# Side-chain replacements in a minibinder against a PilT domain protein

The target is a PilT domain protein from Eubacteriales, and the sequence used may be just one domain of it. Its site is a largely helical surface of aromatic and aliphatic side chains, bordered by loops and polar residues.

Target sequence: MRNKPRVVIDTNIFVKSWFDGDEVCNEILSLVDNNKIKLLFSQETIGELFYIVKKFSVKNMSSKRPRLRLLFLLSEVFYEADSVNTIDTECPKLNDKYDEMFLKCALEGNADYLITDDFKSGLHSVEGFRVKIVSSEDFMKIYKKIKCPVKDL

Starting minibinder, 71 residues: MSVYERLIKILEKLGVEIDDEIREIAREIAEANPKLDIPKLYFIARVLEWAKEIGDPDILERIKELLKRKI

Folding the sequences together gives this model.
Amino acid sequence: MRNKPRVVIDTNIFVKSWFDGDEVCNEILSLVDNNKIKLLFSQETIGELFYIVKKFSVKNMSSKRPRLRLLFLLSEVFYEADSVNTIDTECPKLNDKYDEMFLKCALEGNADYLITDDFKSGLHSVEGFRVKIVSSEDFMKIYKKIKCPVKDL
Amino acid sequence: MSVYERLIKILEKLGVEIDDEIREIAREIAEANPKLDIPKLYFIARVLEWAKEIGDPDILERIKELLKRKI
Repeated sequence: MRNKPRVVIDTNIFVKSWFDGDEVCNEILSLVDNNKIKLLFSQETIGELFYIVKKFSVKNMSSKRPRLRLLFLLSEVFYEADSVNTIDTECPKLNDKYDEMFLKCALEGNADYLITDDFKSGLHSVEGFRVKIVSSEDFMKIYKKIKCPVKDL
Repeated sequence: MSVYERLIKILEKLGVEIDDEIREIAREIAEANPKLDIPKLYFIARVLEWAKEIGDPDILERIKELLKRKI
């Protein structure tokens, strides 16, 4: 793993963190906020994220103030992220078209990991790519293992 | 094509009404950010789109100041 891993993060990780309080997803996004991992995005993945987060905000937030805070949070997160232009990127056909946008971003952006919990897409079964496709839990196990202070004996 | 013109075209594609307020904000953002790639332009356009949907009178000014920051 690079000193600072480059990651593409599936939309559901943001939703789980911001709306469901998922502890593992919170840890991943804390690594982004603390500049421990580098977040990547494309024009397609940012569009998907805004669409989904707006939908959840209307469902879960009854006033403008929490939605405004969420918009500013989103803006700050992605203002610091690395952009990836995928307009000409090719990738293998996947079972789920939405997963193709994340894979294209990861391949074009030279990501170390694509973090996703969507097992129905087939992403976790796609081997041979230079990008490691991992669940949120597996990513955190890998990350913590590398940061473990215990020496081998 | 200029950063301003590209941002306006993306906003039009998203269905955002291009009124005088949006033009002024887009111009200021483009002046502060003379080099933006396509994904960052879509990011900015999506922020402006959502800000207009929320409709708070001061929100666009606050968003403009956020997006004019240099990193």

All structures and binding outcomes here come from computation, not measurement. Replacements are always in the binder, and each mutant is compared with the parent, the best design up to that point.

## Helix 3 and the flanking loops

I38Y/W50L is predicted to be tolerated. In helix 3, W50 spreads across target F50, V53, K54, L70 and L71, whereas the smaller leucine keeps only F50 and L71. Y38 settles against target Q43, which isoleucine only grazes, and may offset the loss. The parent stays.

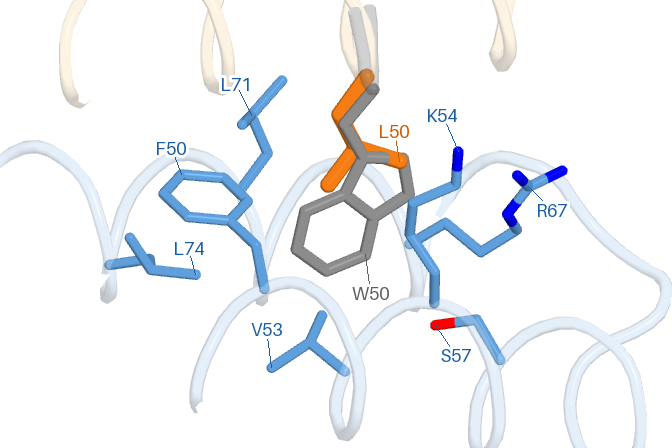
W50L near target F50, V53, K54 and L71, with the old side chain gray, the new one orange and target residues blue. Each close-up shows one of several predicted models, with close polar atoms joined by dashes; some don't hold up in repeat predictions, and the text doesn't count them.

With P39R/L66H/I71R, the modelled interface deteriorates. Arginine at 39 hydrogen-bonds to target S83 and the V84 backbone but gives up proline's packing on target F41 and S42. H66 in helix 4 adds a hydrogen bond to the target E76 backbone, while R71 largely leaves target Y79. Binder F43 also loses aromatic partners, so the polar gains apparently cannot repay the lost packing.

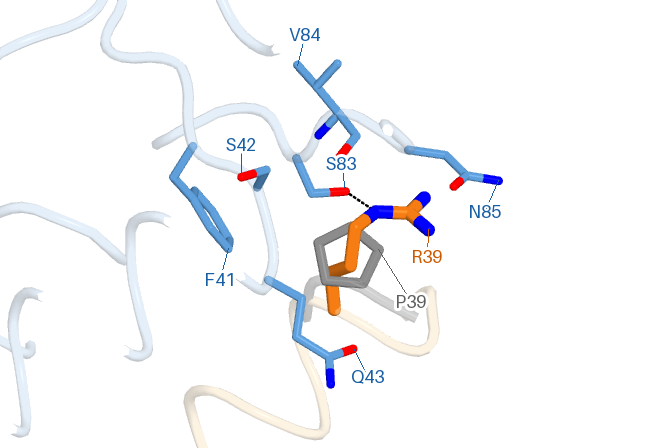
P39R beside target F41, S42, Q43, S83, V84 and N85.

E49D/I54L/R69Y is expected to make little difference. The shorter D49 loses the salt bridge to target K54, and Y69 drops the backbone hydrogen bond to target Y79. L54 leaves target L68 but still meets target R67 and K64. These edge contacts seem negotiable, and the parent is kept.

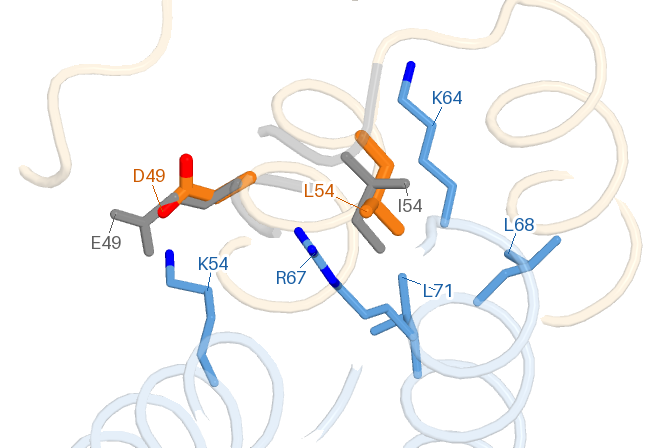
I54L and E49D with target K54, K64, R67 and L68.

I54P/R69H/K70G is predicted to be severely damaging. P54 retains only target L68, and binder E49 loses its salt bridge, although H69 and G70 both hydrogen-bond to target Y79 through their backbones. Proline lacks an amide hydrogen and may distort helix 3, but its effect is not isolated.

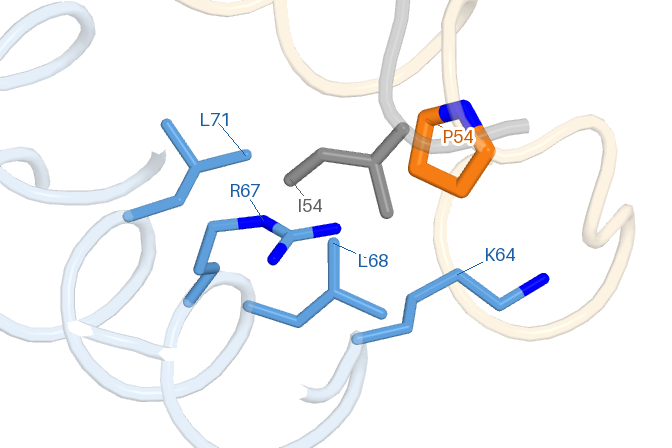
I54P near target K64, R67, L68 and L71.

P39Q/F43E/R62Y is expected to hurt badly, leaving no reliable bound arrangement. In the parent, P39 rests on the target's S83–N85 loop, R62 lies on target F72, and F43 sits among target F41, I46, F50, F78 and Y79. Placing a carboxylate in that nonpolar patch is a plausible cause, though the other replacements may contribute.

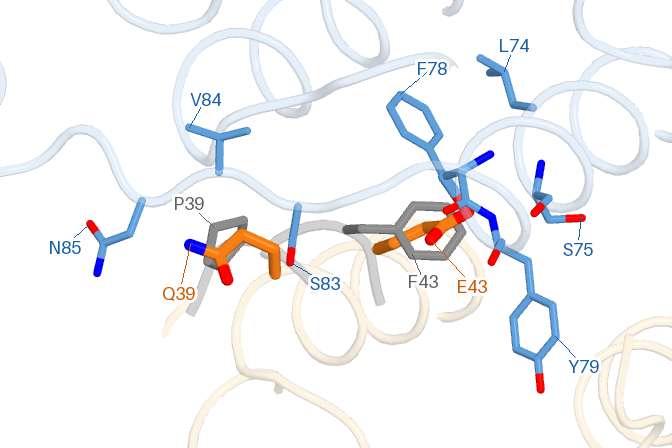
P39Q and F43E with target F78, Y79, S83, V84 and N85.

## The surface from target F50 to Y79

N33R/R46H/L67F is predicted to be advantageous. H46 keeps arginine's contact with target F50 and adds target G47, whose lack of a side chain may leave room for a ring. In helix 4, F67 packs against target Y79, which leucine scarcely reaches, and loop residue R33 approaches the same tyrosine. Better coverage of these aromatics may explain the shared gain. This mutant becomes the parent.

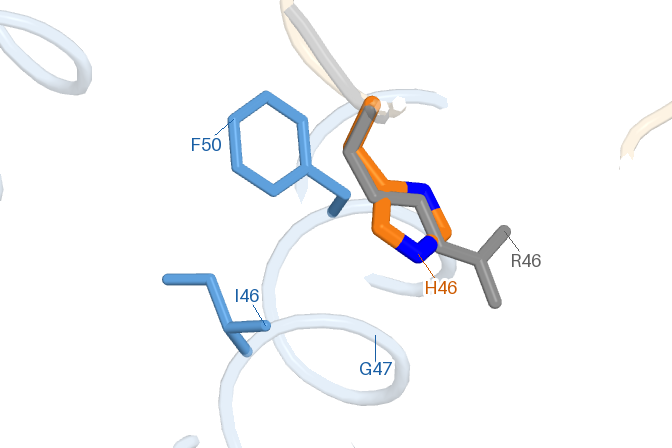
R46H beside target I46, G47 and F50.

The modelled interface holds steady with I38Q/I63L, so neither is adopted. Position 38 remains at the fringe, brushing target N85. Leucine at 63 meets target F72 as isoleucine does, consistent with their similar size and hydrophobicity.

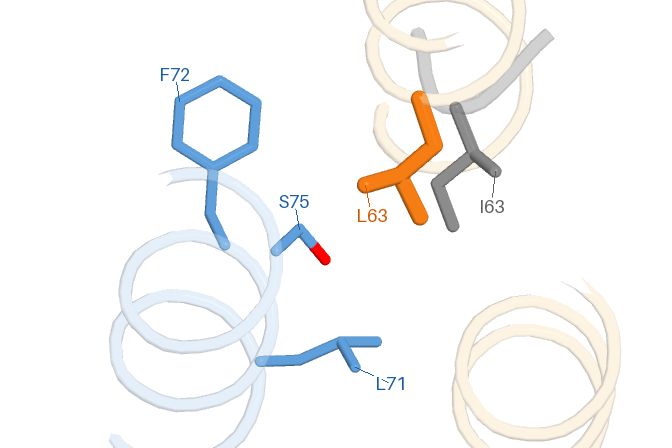
I63L near target L71, F72 and S75.

For P39L/K40E/A51L, the modelled interface deteriorates sharply. L39 shifts from target V84 and N85 toward I46 and F78. E40 loses lysine's hydrogen bond to target S83, and binder D37 loses its own. L51 gains packing on target L71, but the overall pattern suggests that the start of helix 3 is displaced.

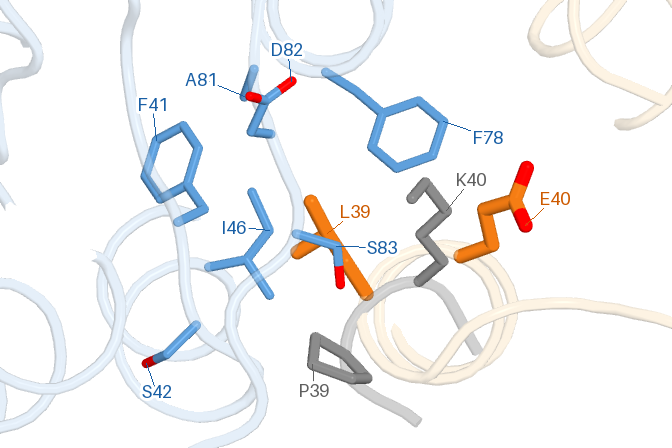
P39L and K40E with target F41, I46, F78 and S83.

F43L/V47S is expected to help. L43 preserves most of phenylalanine's hydrophobic contacts while releasing target S75. S47 trades valine's contact with target L71 for a hydrogen bond to that same S75. Binder K40 now packs on target F41 and Y79, and binder R33 hydrogen-bonds to target Y79. The smaller pair may let the helix seat better, and both are carried into the new parent.

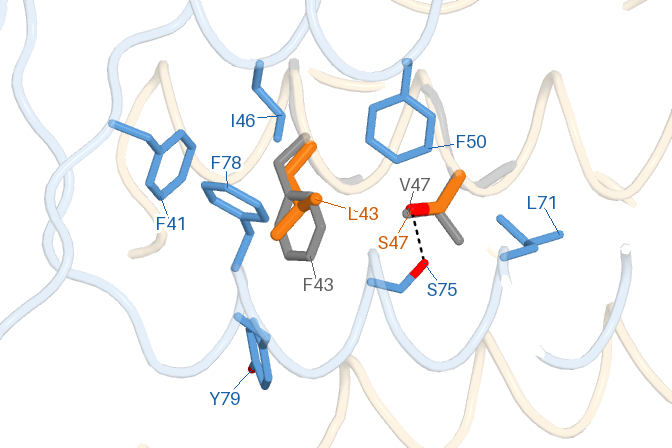
F43L and V47S among target F41, I46, F50, S75, F78 and Y79.

## Helix 4 and the start of helix 3

E49D/I59V/L66F is predicted to be tolerated, without displacing the parent. This time D49 keeps the salt bridge to target K54, and V59 still reaches target L68. F66 leaves target F72 but holds S75, E76 and Y79. Each replacement preserves charge or hydrophobicity, which may explain the even result.

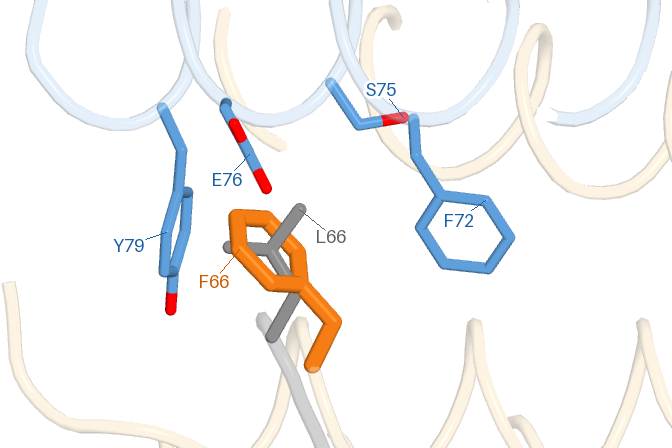
L66F against target F72, S75, E76 and Y79.

K40L/R69H is expected neither to help nor to hurt. L40 retains packing on target F41 and Y79 but cannot make lysine's hydrogen bonds to target S83 and the A81 backbone. H69 loses the salt bridges to target E76 and E80 while keeping the backbone bond to target Y79. Those polar links may be worth little because water competes for them. The parent stands.

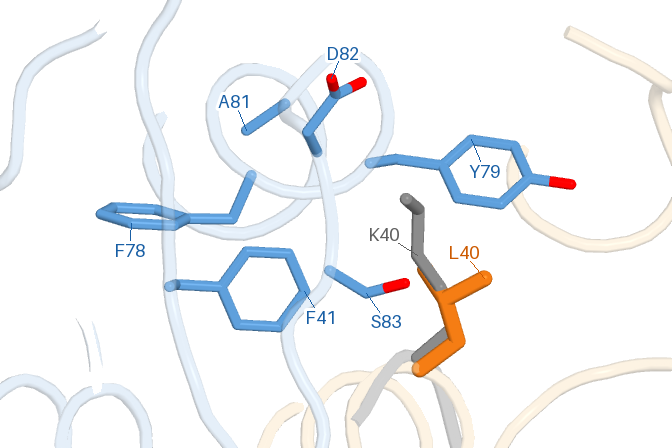
K40L near target F41, Y79, A81 and S83.

K40R/I71Q also leaves the modelled interface about level and is set aside. R40 hydrogen-bonds to the backbones of target Y79 and A81 but loses lysine's packing. Q71 stays against target Y79 and adds a hydrogen bond to its backbone. Gains and losses around this tyrosine appear to cancel.

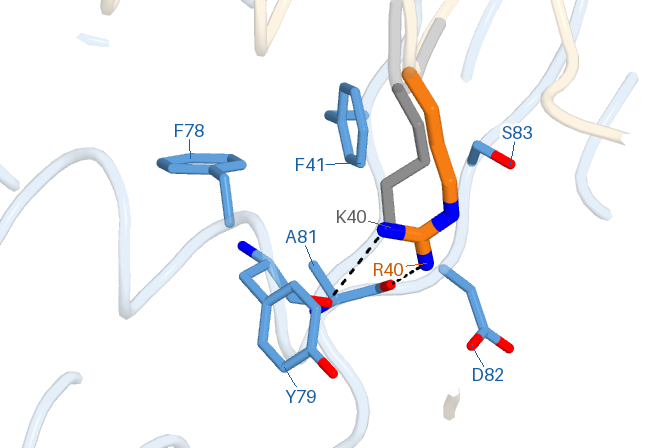
K40R with target F41, Y79, A81 and S83.

I63A/F67K is predicted to be highly damaging. A63 no longer reaches target F72, and K67 loses phenylalanine's hold on target S75 and Y79. Binder R33 and K40 also come away from target Y79. Removing hydrophobic bulk from both positions probably loosens helix 4, though their shares cannot be separated.

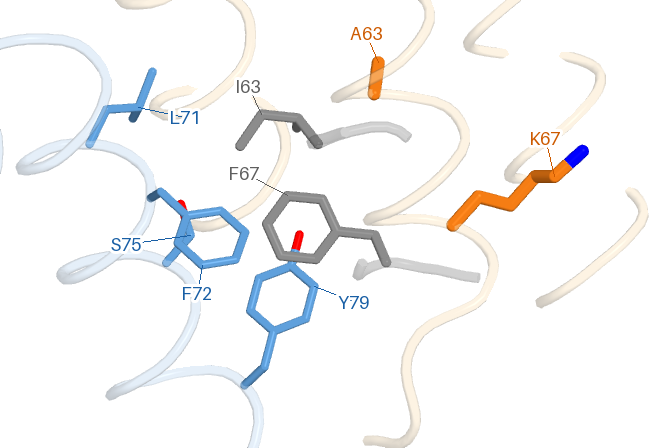
F67K and I63A near target L71, F72, S75 and Y79.

P39T/R62I is predicted to be tolerated, and the parent is unchanged. Threonine keeps most of proline's contacts, including target F41 and S42, and hydrogen-bonds to the target V84 backbone. Its compactness may matter, since the longer residues tried here all appear in poorer mutants. I62 still lies on target F72, suggesting that this contact needs no charge.

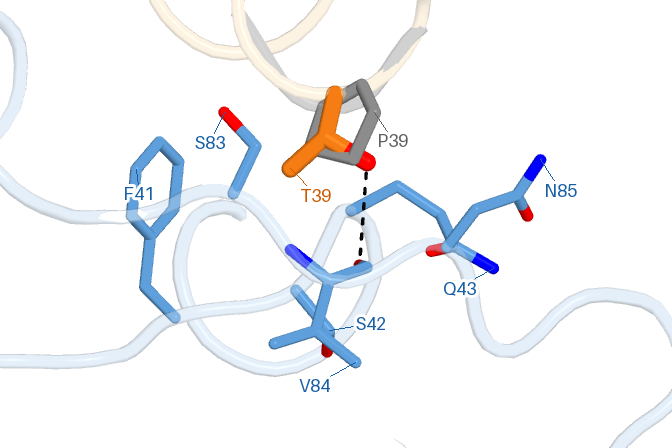
P39T beside target F41, S42, S83, V84 and N85.

With R33H/K40R, no appreciable change is expected. H33 preserves the hydrogen bond to target Y79. R40 again exchanges packing on target F41 and Y79 for a bond to the Y79 backbone, and here it also rests on target S83. Neither replacement is kept.

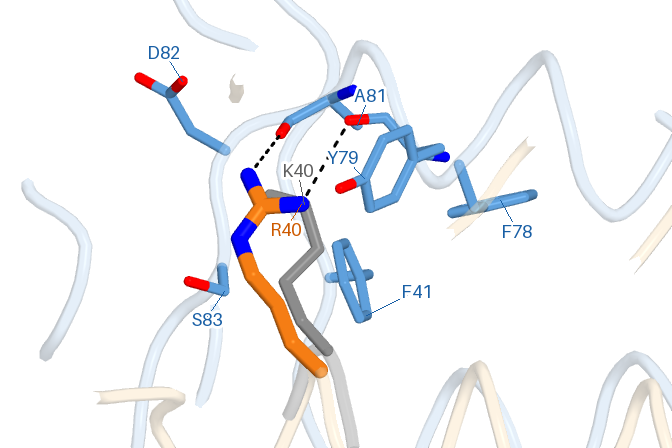
K40R near target F41, Y79, A81 and S83.

L43A/L66M/F67W is expected to hurt. A43 touches target F41 and I46 but falls short of F50, F78 and Y79, and M66 loses target F72 and Y79. The larger W67 reaches target F78 yet drops the backbone bond to Y79. Its extra surface apparently cannot make up for the thinner packing elsewhere.

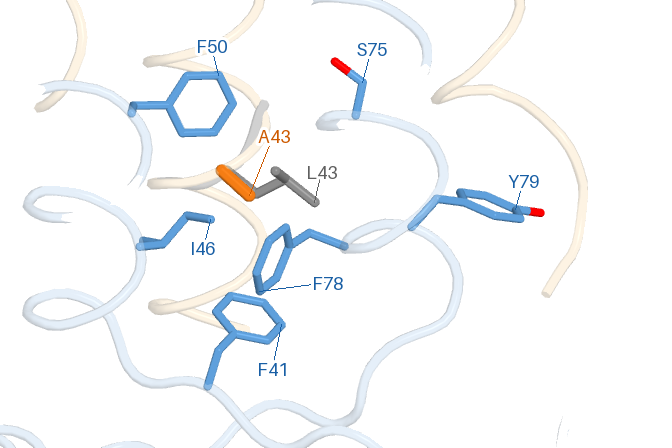
L43A among target F41, I46, F50, F78 and Y79.

## The interface as a whole

The best design carries N33R/F43L/R46H/V47S/L67F. It is predicted to bind far better than the starting design, with a confidently modelled interface.

Final sequence: MSVYERLIKILEKLGVEIDDEIREIAREIAEARPKLDIPKLYLIAHSLEWAKEIGDPDILERIKELFKRKI

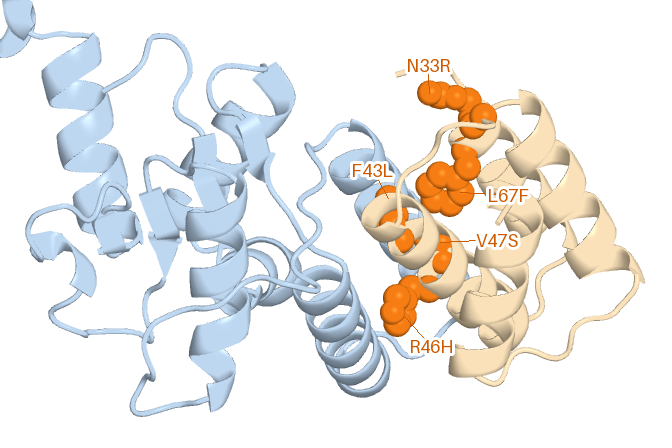
The final complex, with the target pale blue, the binder pale orange and side chains that differ from the start as orange spheres.

The predictions favor hydrophobic coverage of the target's aromatic residues, although every inference rests on combined replacements. On the binder, that means leucine at 43 in the patch around target F41, F50 and F78, an aliphatic residue at 63 against target F72, and phenylalanine at 67 against target Y79. Around these, they favor a compact proline or threonine at 39, histidine at 46, serine at 47 bonding to target S75, and arginine or histidine at 33 bonding to target Y79.

Binder W50 covers a broad area, though leucine is tolerated alongside I38Y. Positions 38, 49, 62 and 69 accept alternatives, as does 40 with leucine or arginine, and the edge salt bridges appear dispensable. The predictions argue against charge at 43 or 67, alanine at 43 or 63, longer side chains at 39, proline at 54 and, more tentatively, an acid at 40.